The binder, a nanobody, covers a patch of helices and loops on a metallopeptidase from Caldisphaera sp. This surface combines hydrophobic side chains, a loop bearing an aspartate, and several lysines and arginines.

Target sequence: MIKYQKDIKLENLVRCVILSLNMDYIKQDNVFIIRSFNTKTKAVARIYSIPSAIRYVMKIEPIYVIEIISEKFDKLTYDEKVKVIIHELLHIPIGFTGGLRPHGDKVNERIVNKLFKKINLENCIY

Starting binder: DVQLQASGGGSVQAGGSLRLSCVASQNLDDLASMGWYRQVPGSQRERVALIFEELIDYAGSVEGRFTISRDNAKNSIYLQMNNLKPEDSAVYYCRAALLKEYWGQGTQVTVSS

This is the structural model for those sequences.
Amino acid sequence: MIKYQKDIKLENLVRCVILSLNMDYIKQDNVFIIRSFNTKTKAVARIYSIPSAIRYVMKIEPIYVIEIISEKFDKLTYDEKVKVIIHELLHIPIGFTGGLRPHGDKVNERIVNKLFKKINLENCIY
Amino acid sequence: DVQLQASGGGSVQAGGSLRLSCVASQNLDDLASMGWYRQVPGSQRERVALIFEELIDYAGSVEGRFTISRDNAKNSIYLQMNNLKPEDSAVYYCRAALLKEYWGQGTQVTVSS
């Protein structure tokens, strides 16, 4: 059975990455971070949004959920964990519209590595 | 504080082109996100084109017609607007964010039929 769990330390790390990269367009109260256990996937993390039709009917602002696949993520080094977090955050459009930016020209390893080199994590405890 | 100065607005017939400029008082590499918004009286400001690092997002209504670009040597971003339509008429504002947000003074774009 898949189990979901909040993790305050992980949430603090994600928020620290957002601040350290100055991603001011991210409405942090509308981004939720959860862990999952017993997932059968190759992914290390996933990001979810609510389809626009549903948000219209329910009168919900755009929100995002970042799921961290515990069994895969916990095997990573600290630097690798931060790169995973950066990668998931890059799926969030600059307009914070509730859509997801796809993999490809704008979400890839090169951009993740570029941002990782700029980030200062001295104040990010994990 | 960051200062932003927008320019390049004007009047043009439908189908025409304009190029907006926004000059920042600070190195663009220090600015996390920048972009263009537009507003008609009585309406909320609407996102037009946004840039964060190498990432660019356009409003659906302008995609394919408008192009945002930046020139770090000139501390400037630009909005090339092609195939303009009357519904593109608005005051266009540039925005930048560094810990807090900063807005340019706006430049009027008027597109006539």

Numbering is sequential along each chain rather than by an antibody scheme. All structures and changes in binding here are computed, not measured. Each mutant is made from the parent sequence, the best binder so far.

## L50Y

In the binder's CDR2, Leu50 rests against target Ile94. Which way does predicted affinity move with L50Y?

Downward, and no reliable pose emerges. Tyrosine may be too bulky for this spot.

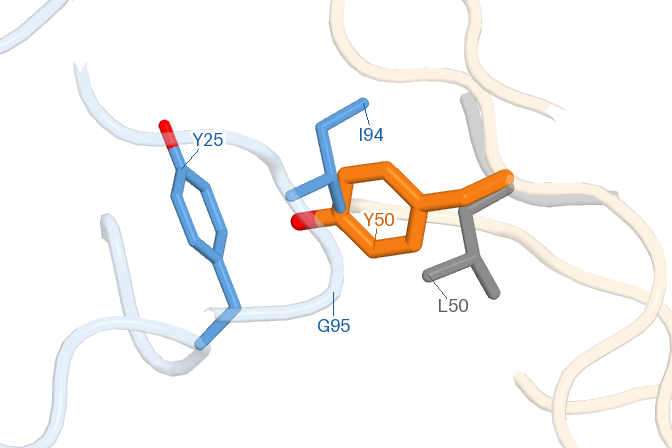
L50Y overlaid on the parent pose, with the old side chain gray, the new one orange, and target Tyr25, Ile94 and Gly95 blue. Dashes in these pictures mark polar contacts in a single prediction; the description keeps to bonds found in a majority of the models.

## F52M

Binder Phe52, in CDR2, contacts target Met23, Tyr25 and Ile94. Would dropping F52M from the panel mean missing a better binder?

Yes, it is predicted to bind better, and it enters the parent sequence. The pose shifts, placing Met52 against target Met23 and Leu115. The CDR1 backbone gains hydrogen bonds to target Lys118, and binder Tyr37 replaces Ser33 in bonding to target Asp24. The benefit may come from this repositioning more than from methionine itself.

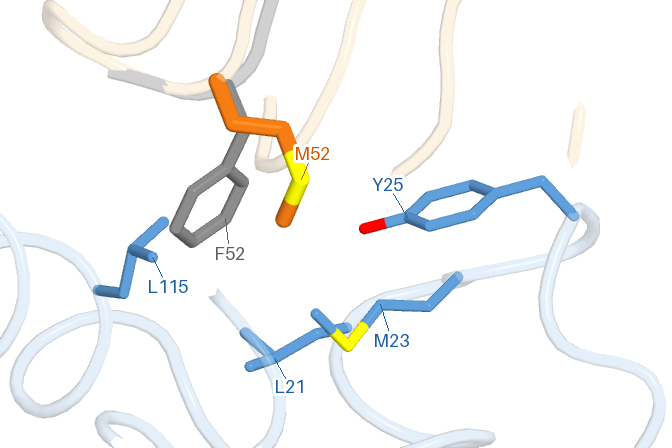
F52M, with the old binder overlaid on the new pose, beside target Leu21, Met23, Tyr25 and Leu115.

## L31K and S33R

In CDR1, the backbone of Leu31 hydrogen-bonds to target Lys118, while Ser33 grazes target Leu21 and Asn22. Do L31K and S33R together weaken or strengthen binding?

They greatly weaken predicted binding, leaving no dependable pose. Added positive charge near the target's lysines could be responsible, as could crowding at position 33.

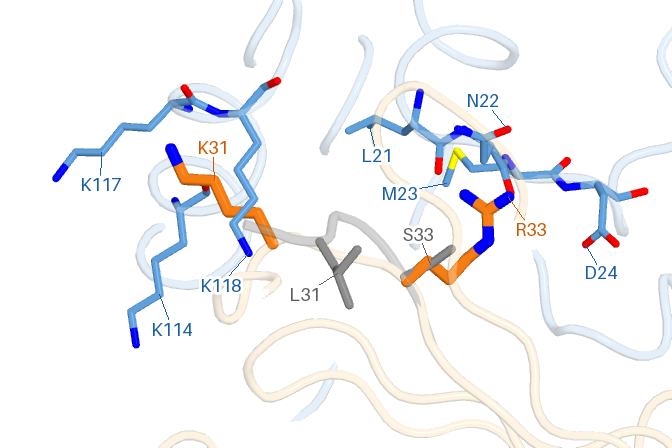
L31K and S33R overlaid on the parent pose, near target Leu21, Asn22 and Lys118.

## L55M

Leu55, in CDR2, lies against target Arg101. Would L55M make the binder better?

Probably not; predicted binding looks about the same, so leucine stays. Methionine touches target Arg101 and also Lys106, apparently doing much the same job with a similar volume.

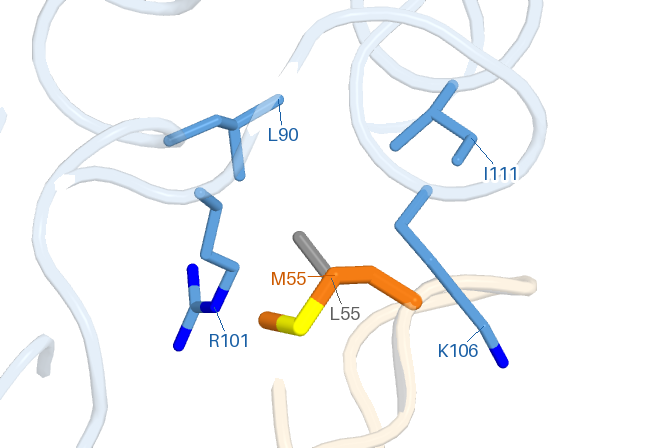
L55M beside target Leu90, Arg101, Lys106 and Ile111.

## S33N and L99R

Binder Ser33 only brushes target Leu21 and Asn22, and Leu99 in CDR3 brushes the same Asn22. Does binding rise after S33N and L99R?

Yes, predicted binding rises, and both mutations join the parent sequence. Asn33 hydrogen-bonds to the target backbone at Leu21 and Asn22, while Arg99 scarcely reaches target Asn22 and Asn120. The new bonds may help, but the two contributions cannot be separated.

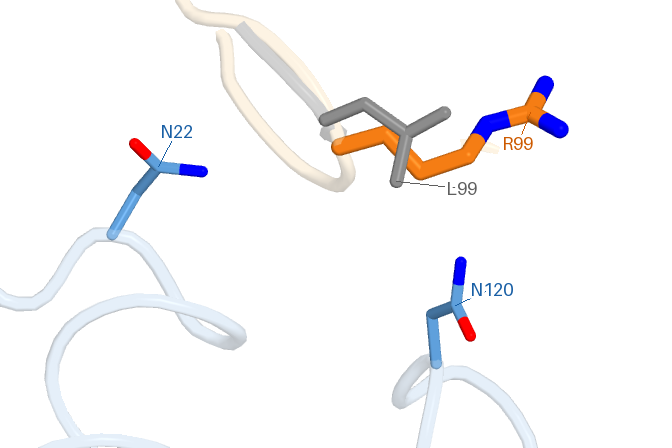
L99R beside target Asn22 and Asn120.

## E53K and L98I

Glu53, in CDR2, lies along target Lys114 and Leu115 and forms a salt bridge with Lys118. Leu98, in CDR3, touches that same Lys118 and bonds through its backbone to target Asn22. Where does affinity go with E53K and L98I?

Sharply downward in the prediction, with no convincing pose. Reversing a charge beside target lysines plausibly causes repulsion, though isoleucine's branching may also matter.

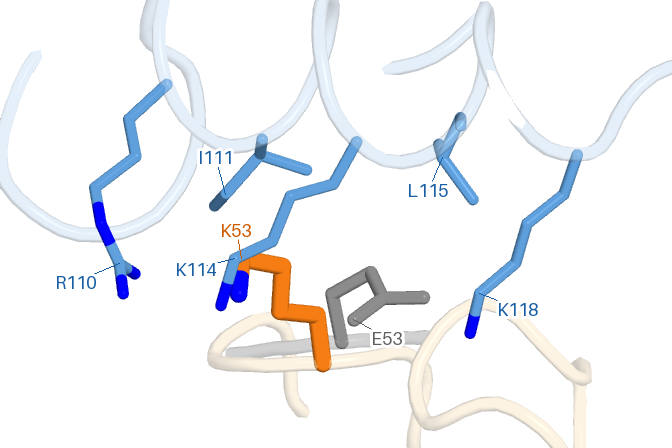
E53K overlaid on the parent pose, near target Lys114, Leu115 and Lys118.

## E54P and Y58W

In CDR2, Glu54 touches target Ile111 and pairs with Lys114, while binder Tyr58 skims target Ile94. Would skipping E54P with Y58W mean missing a better binder?

No, expected binding declines steeply, and the mutant cannot be placed reliably. Proline removes the charge and may distort the loop, while tryptophan adds bulk that may not fit.

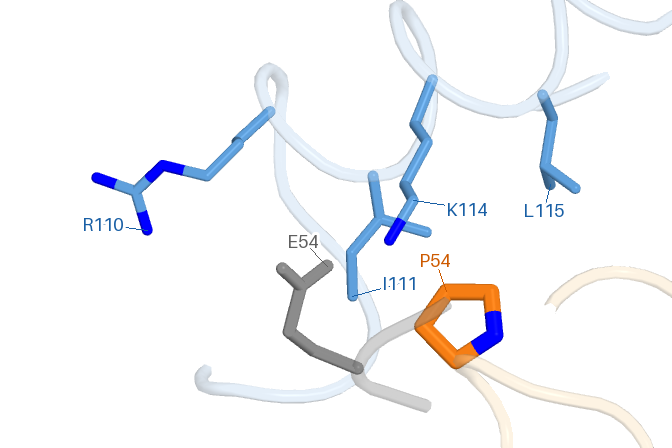
E54P beside target Arg110, Ile111, Lys114 and Leu115.

## L55F

Binder Leu55 now sits against target Leu90 and Arg101. Does L55F weaken or strengthen binding?

It weakens predicted binding severely. Phe55 keeps target Leu90 but loses Arg101, and the pose shifts. Despite new salt bridges, CDR1 loses hydrogen bonds to target Lys118 and Leu21. Since methionine is tolerated, the rigid ring probably fits poorly.

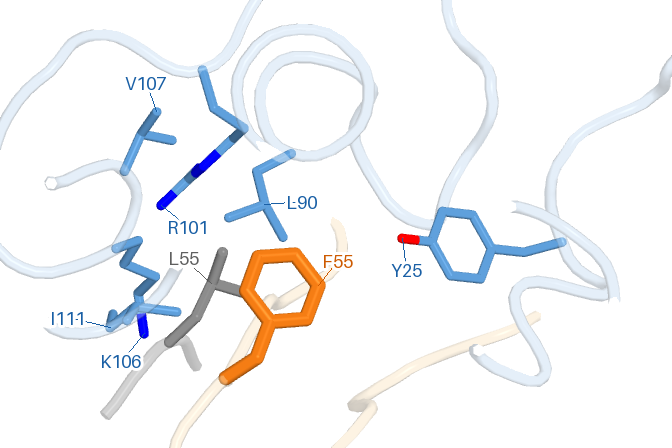
L55F beside target Leu90, Arg101, Lys106 and Ile111.

## N33R

Binder Asn33 hydrogen-bonds to the target backbone at Leu21 and Asn22. Would N33R improve the binder?

Probably not; the prediction is far worse. Arg33 keeps the bond to target Asn22, pairs with Asp24 and touches Tyr25, but gives up Leu21. Binder Tyr37 and Arg47 both lose their links to target Asp24, suggesting that the new salt bridge displaces existing partners.

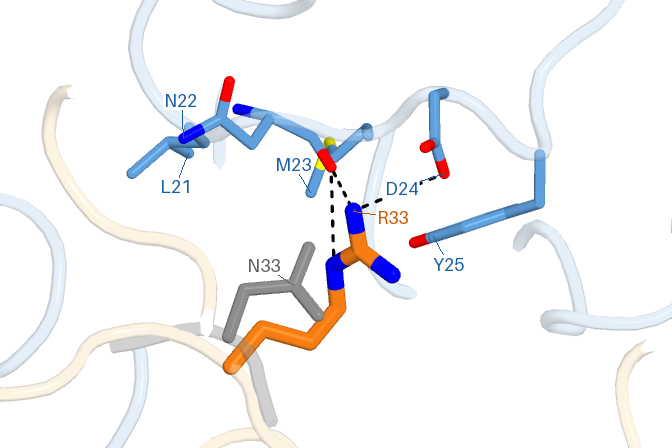
N33R beside target residues Leu21 through Tyr25.

## E54I and A59W

Binder Glu54 contacts target Ile111 and Lys114, and Ala59, also in CDR2, just reaches target Ile94. Does binding rise after E54I and A59W?

No, modelled binding falls a long way, without a trustworthy pose. The lost salt bridge, the much larger residue at 59, or both could explain it.

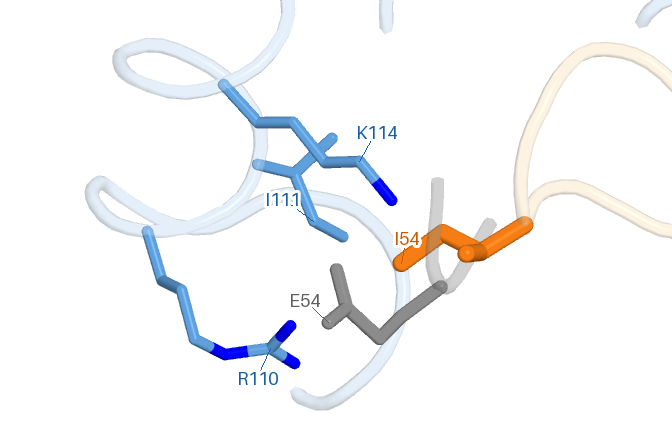
E54I beside target Arg110, Ile111 and Lys114.

## R95Y and A97S

In CDR3, Arg95 forms a salt bridge with target Asp24 and bonds to the backbone of target Asn22, which binder Ala97 also touches. Which way does affinity move with R95Y and A97S?

Far downward, by prediction. Tyr95 makes only glancing contact with target Asn22, while Ser97 stays against it, and binder Asp57 loses target Arg101. Losing arginine's polar bonds may contribute, but so may a poor fit of either newcomer.

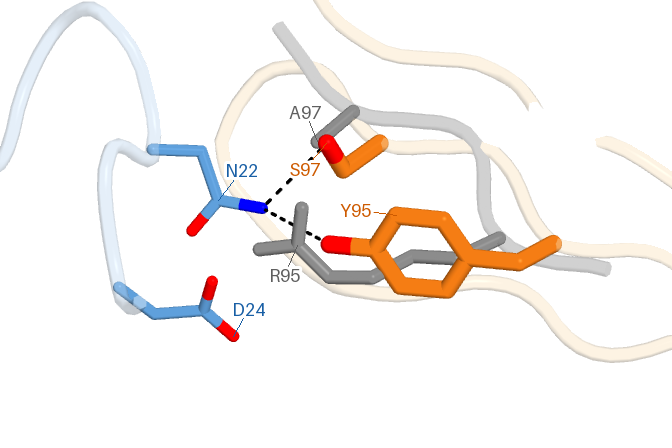
R95Y and A97S beside target Asn22 and Asp24.

## E53R and E54D

Binder Glu53 and Glu54 pair with target Lys118 and Lys114, respectively. Would leaving out E53R with E54D cost us a better binder?

No, predicted binding drops heavily, and the pose is uncertain. Arginine would face a positively charged helix, and aspartate, though still acidic, may lack the reach.

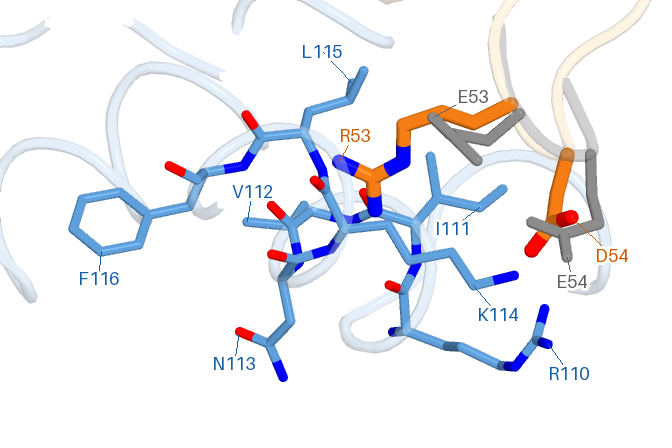
E53R and E54D overlaid on the parent pose, beside target residues Arg110 through Phe116.

## E54D and L55N

Binder Glu54 meets target Ile111 and Lys114, and its neighbor Leu55 meets target Leu90 and Arg101. Do E54D and L55N weaken or strengthen binding?

They weaken computed binding greatly, and no clear pose results. A shorter acid may strain the salt bridge, while polar asparagine probably sacrifices hydrophobic packing.

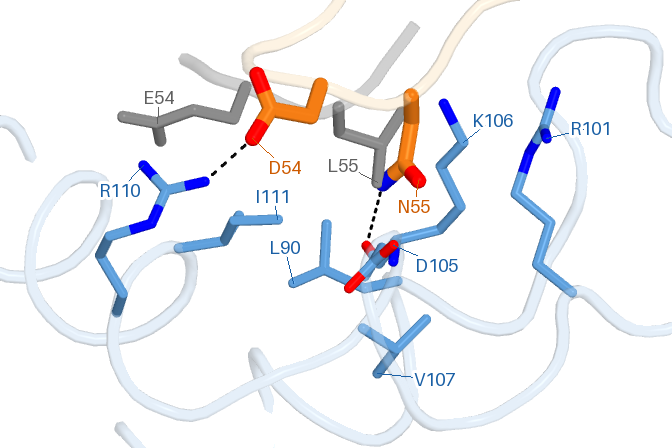
E54D and L55N near target Leu90, Arg101, Arg110 and Ile111.

## R95H

Binder Arg95 engages target Asp24 and the Asn22 backbone. Would R95H make the binder better?

Probably not; predicted binding looks unchanged, and arginine stays. His95 hydrogen-bonds to target Asn22, and binder Glu101 no longer sits close to the like-charged target Asp24. These changes may offset the missing salt bridge.

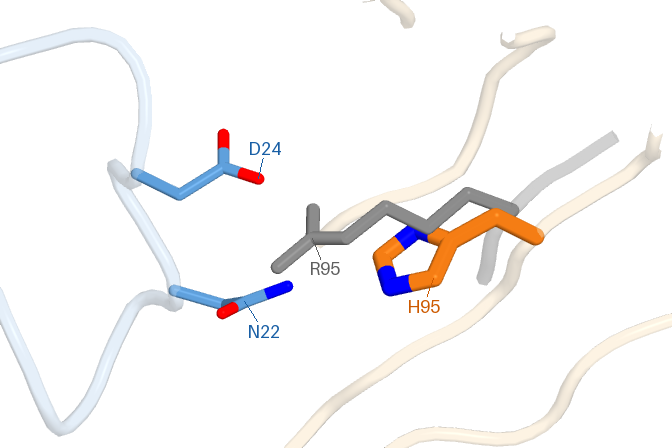
R95H beside target Asn22 and Asp24.

## R95L and A97P

Binder Arg95 and Ala97 both contact target Asn22, and the arginine also pairs with target Asp24. Does binding rise after R95L and A97P?

No, it is predicted to stay roughly flat, so neither is kept. Both new residues touch the target only lightly. New packing on target Lys106 and less repulsion at Asp24 may compensate. Arginine's salt bridge again looks dispensable, so its loss alone is unlikely to explain the R95Y and A97S result.

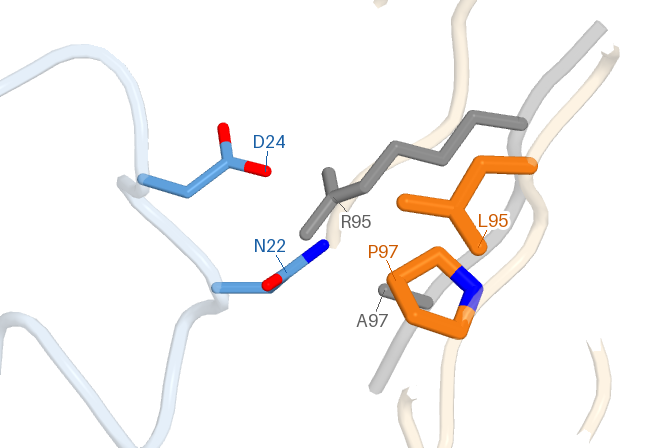
R95L and A97P beside target Asn22 and Asp24.

## M34Q and M52Y

Met34, in CDR1, has no consistent target contact, while binder Met52 rests on target Met23 and Leu115. Which way does affinity move with M34Q and M52Y?

Upward in the prediction, and both are kept. Tyr52 retains those contacts, adds target Leu21 and Tyr25, and hydrogen-bonds to the Leu21 backbone. Binder Asn33 gives up that backbone partner and gains bonds to target Asn22 and Asp24. A ring with a polar tip plausibly suits this site, although Gln34, still without steady contact, could contribute indirectly.

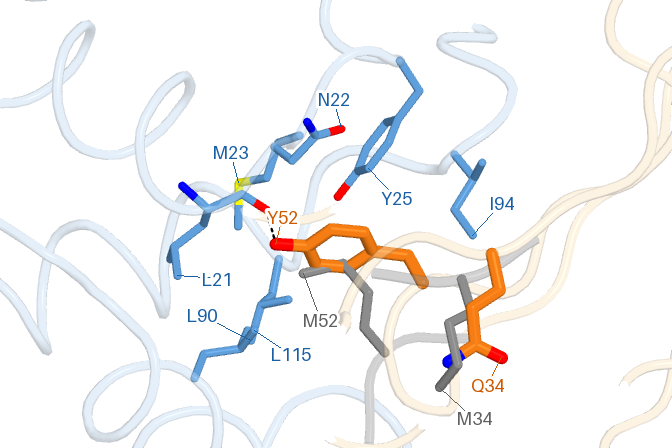
M52Y and M34Q with target Leu21, Met23, Tyr25 and Leu115.

## What the target wants

The best design carries S33N, M34Q, F52Y and L99R. It has a confidently modelled interface and is predicted to bind far better than the starting binder.

Final sequence: DVQLQASGGGSVQAGGSLRLSCVASQNLDDLANQGWYRQVPGSQRERVALIYEELIDYAGSVEGRFTISRDNAKNSIYLQMNNLKPEDSAVYYCRAALRKEYWGQGTQVTVSS

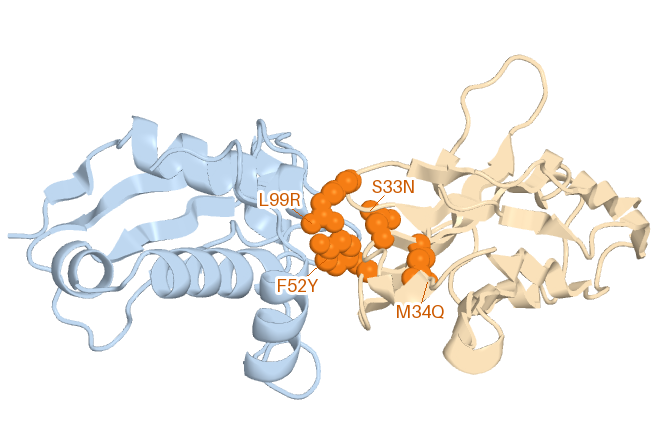
The final complex, with the target pale blue, the binder pale orange and the mutated side chains as orange spheres.

The predictions favor hydrophobic packing from CDR2: leucine at binder position 50, tyrosine at 52 (tested alongside Gln34), and leucine or methionine at 55. Beside these, they favor binder Glu53 and Glu54 facing target Arg110, Lys114 and Lys118, although those glutamates are only ever changed in double mutants. The target's loop from Asn22 to Asp24 suits a compact hydrogen-bonding residue such as binder Asn33, with framework Arg47 supplying a salt bridge. Binder position 95 can do without arginine.

The predictions disfavor tyrosine at 50, phenylalanine at 55, arginine at 33, R95Y combined with A97S, and every tested pair that replaces Glu53 or Glu54.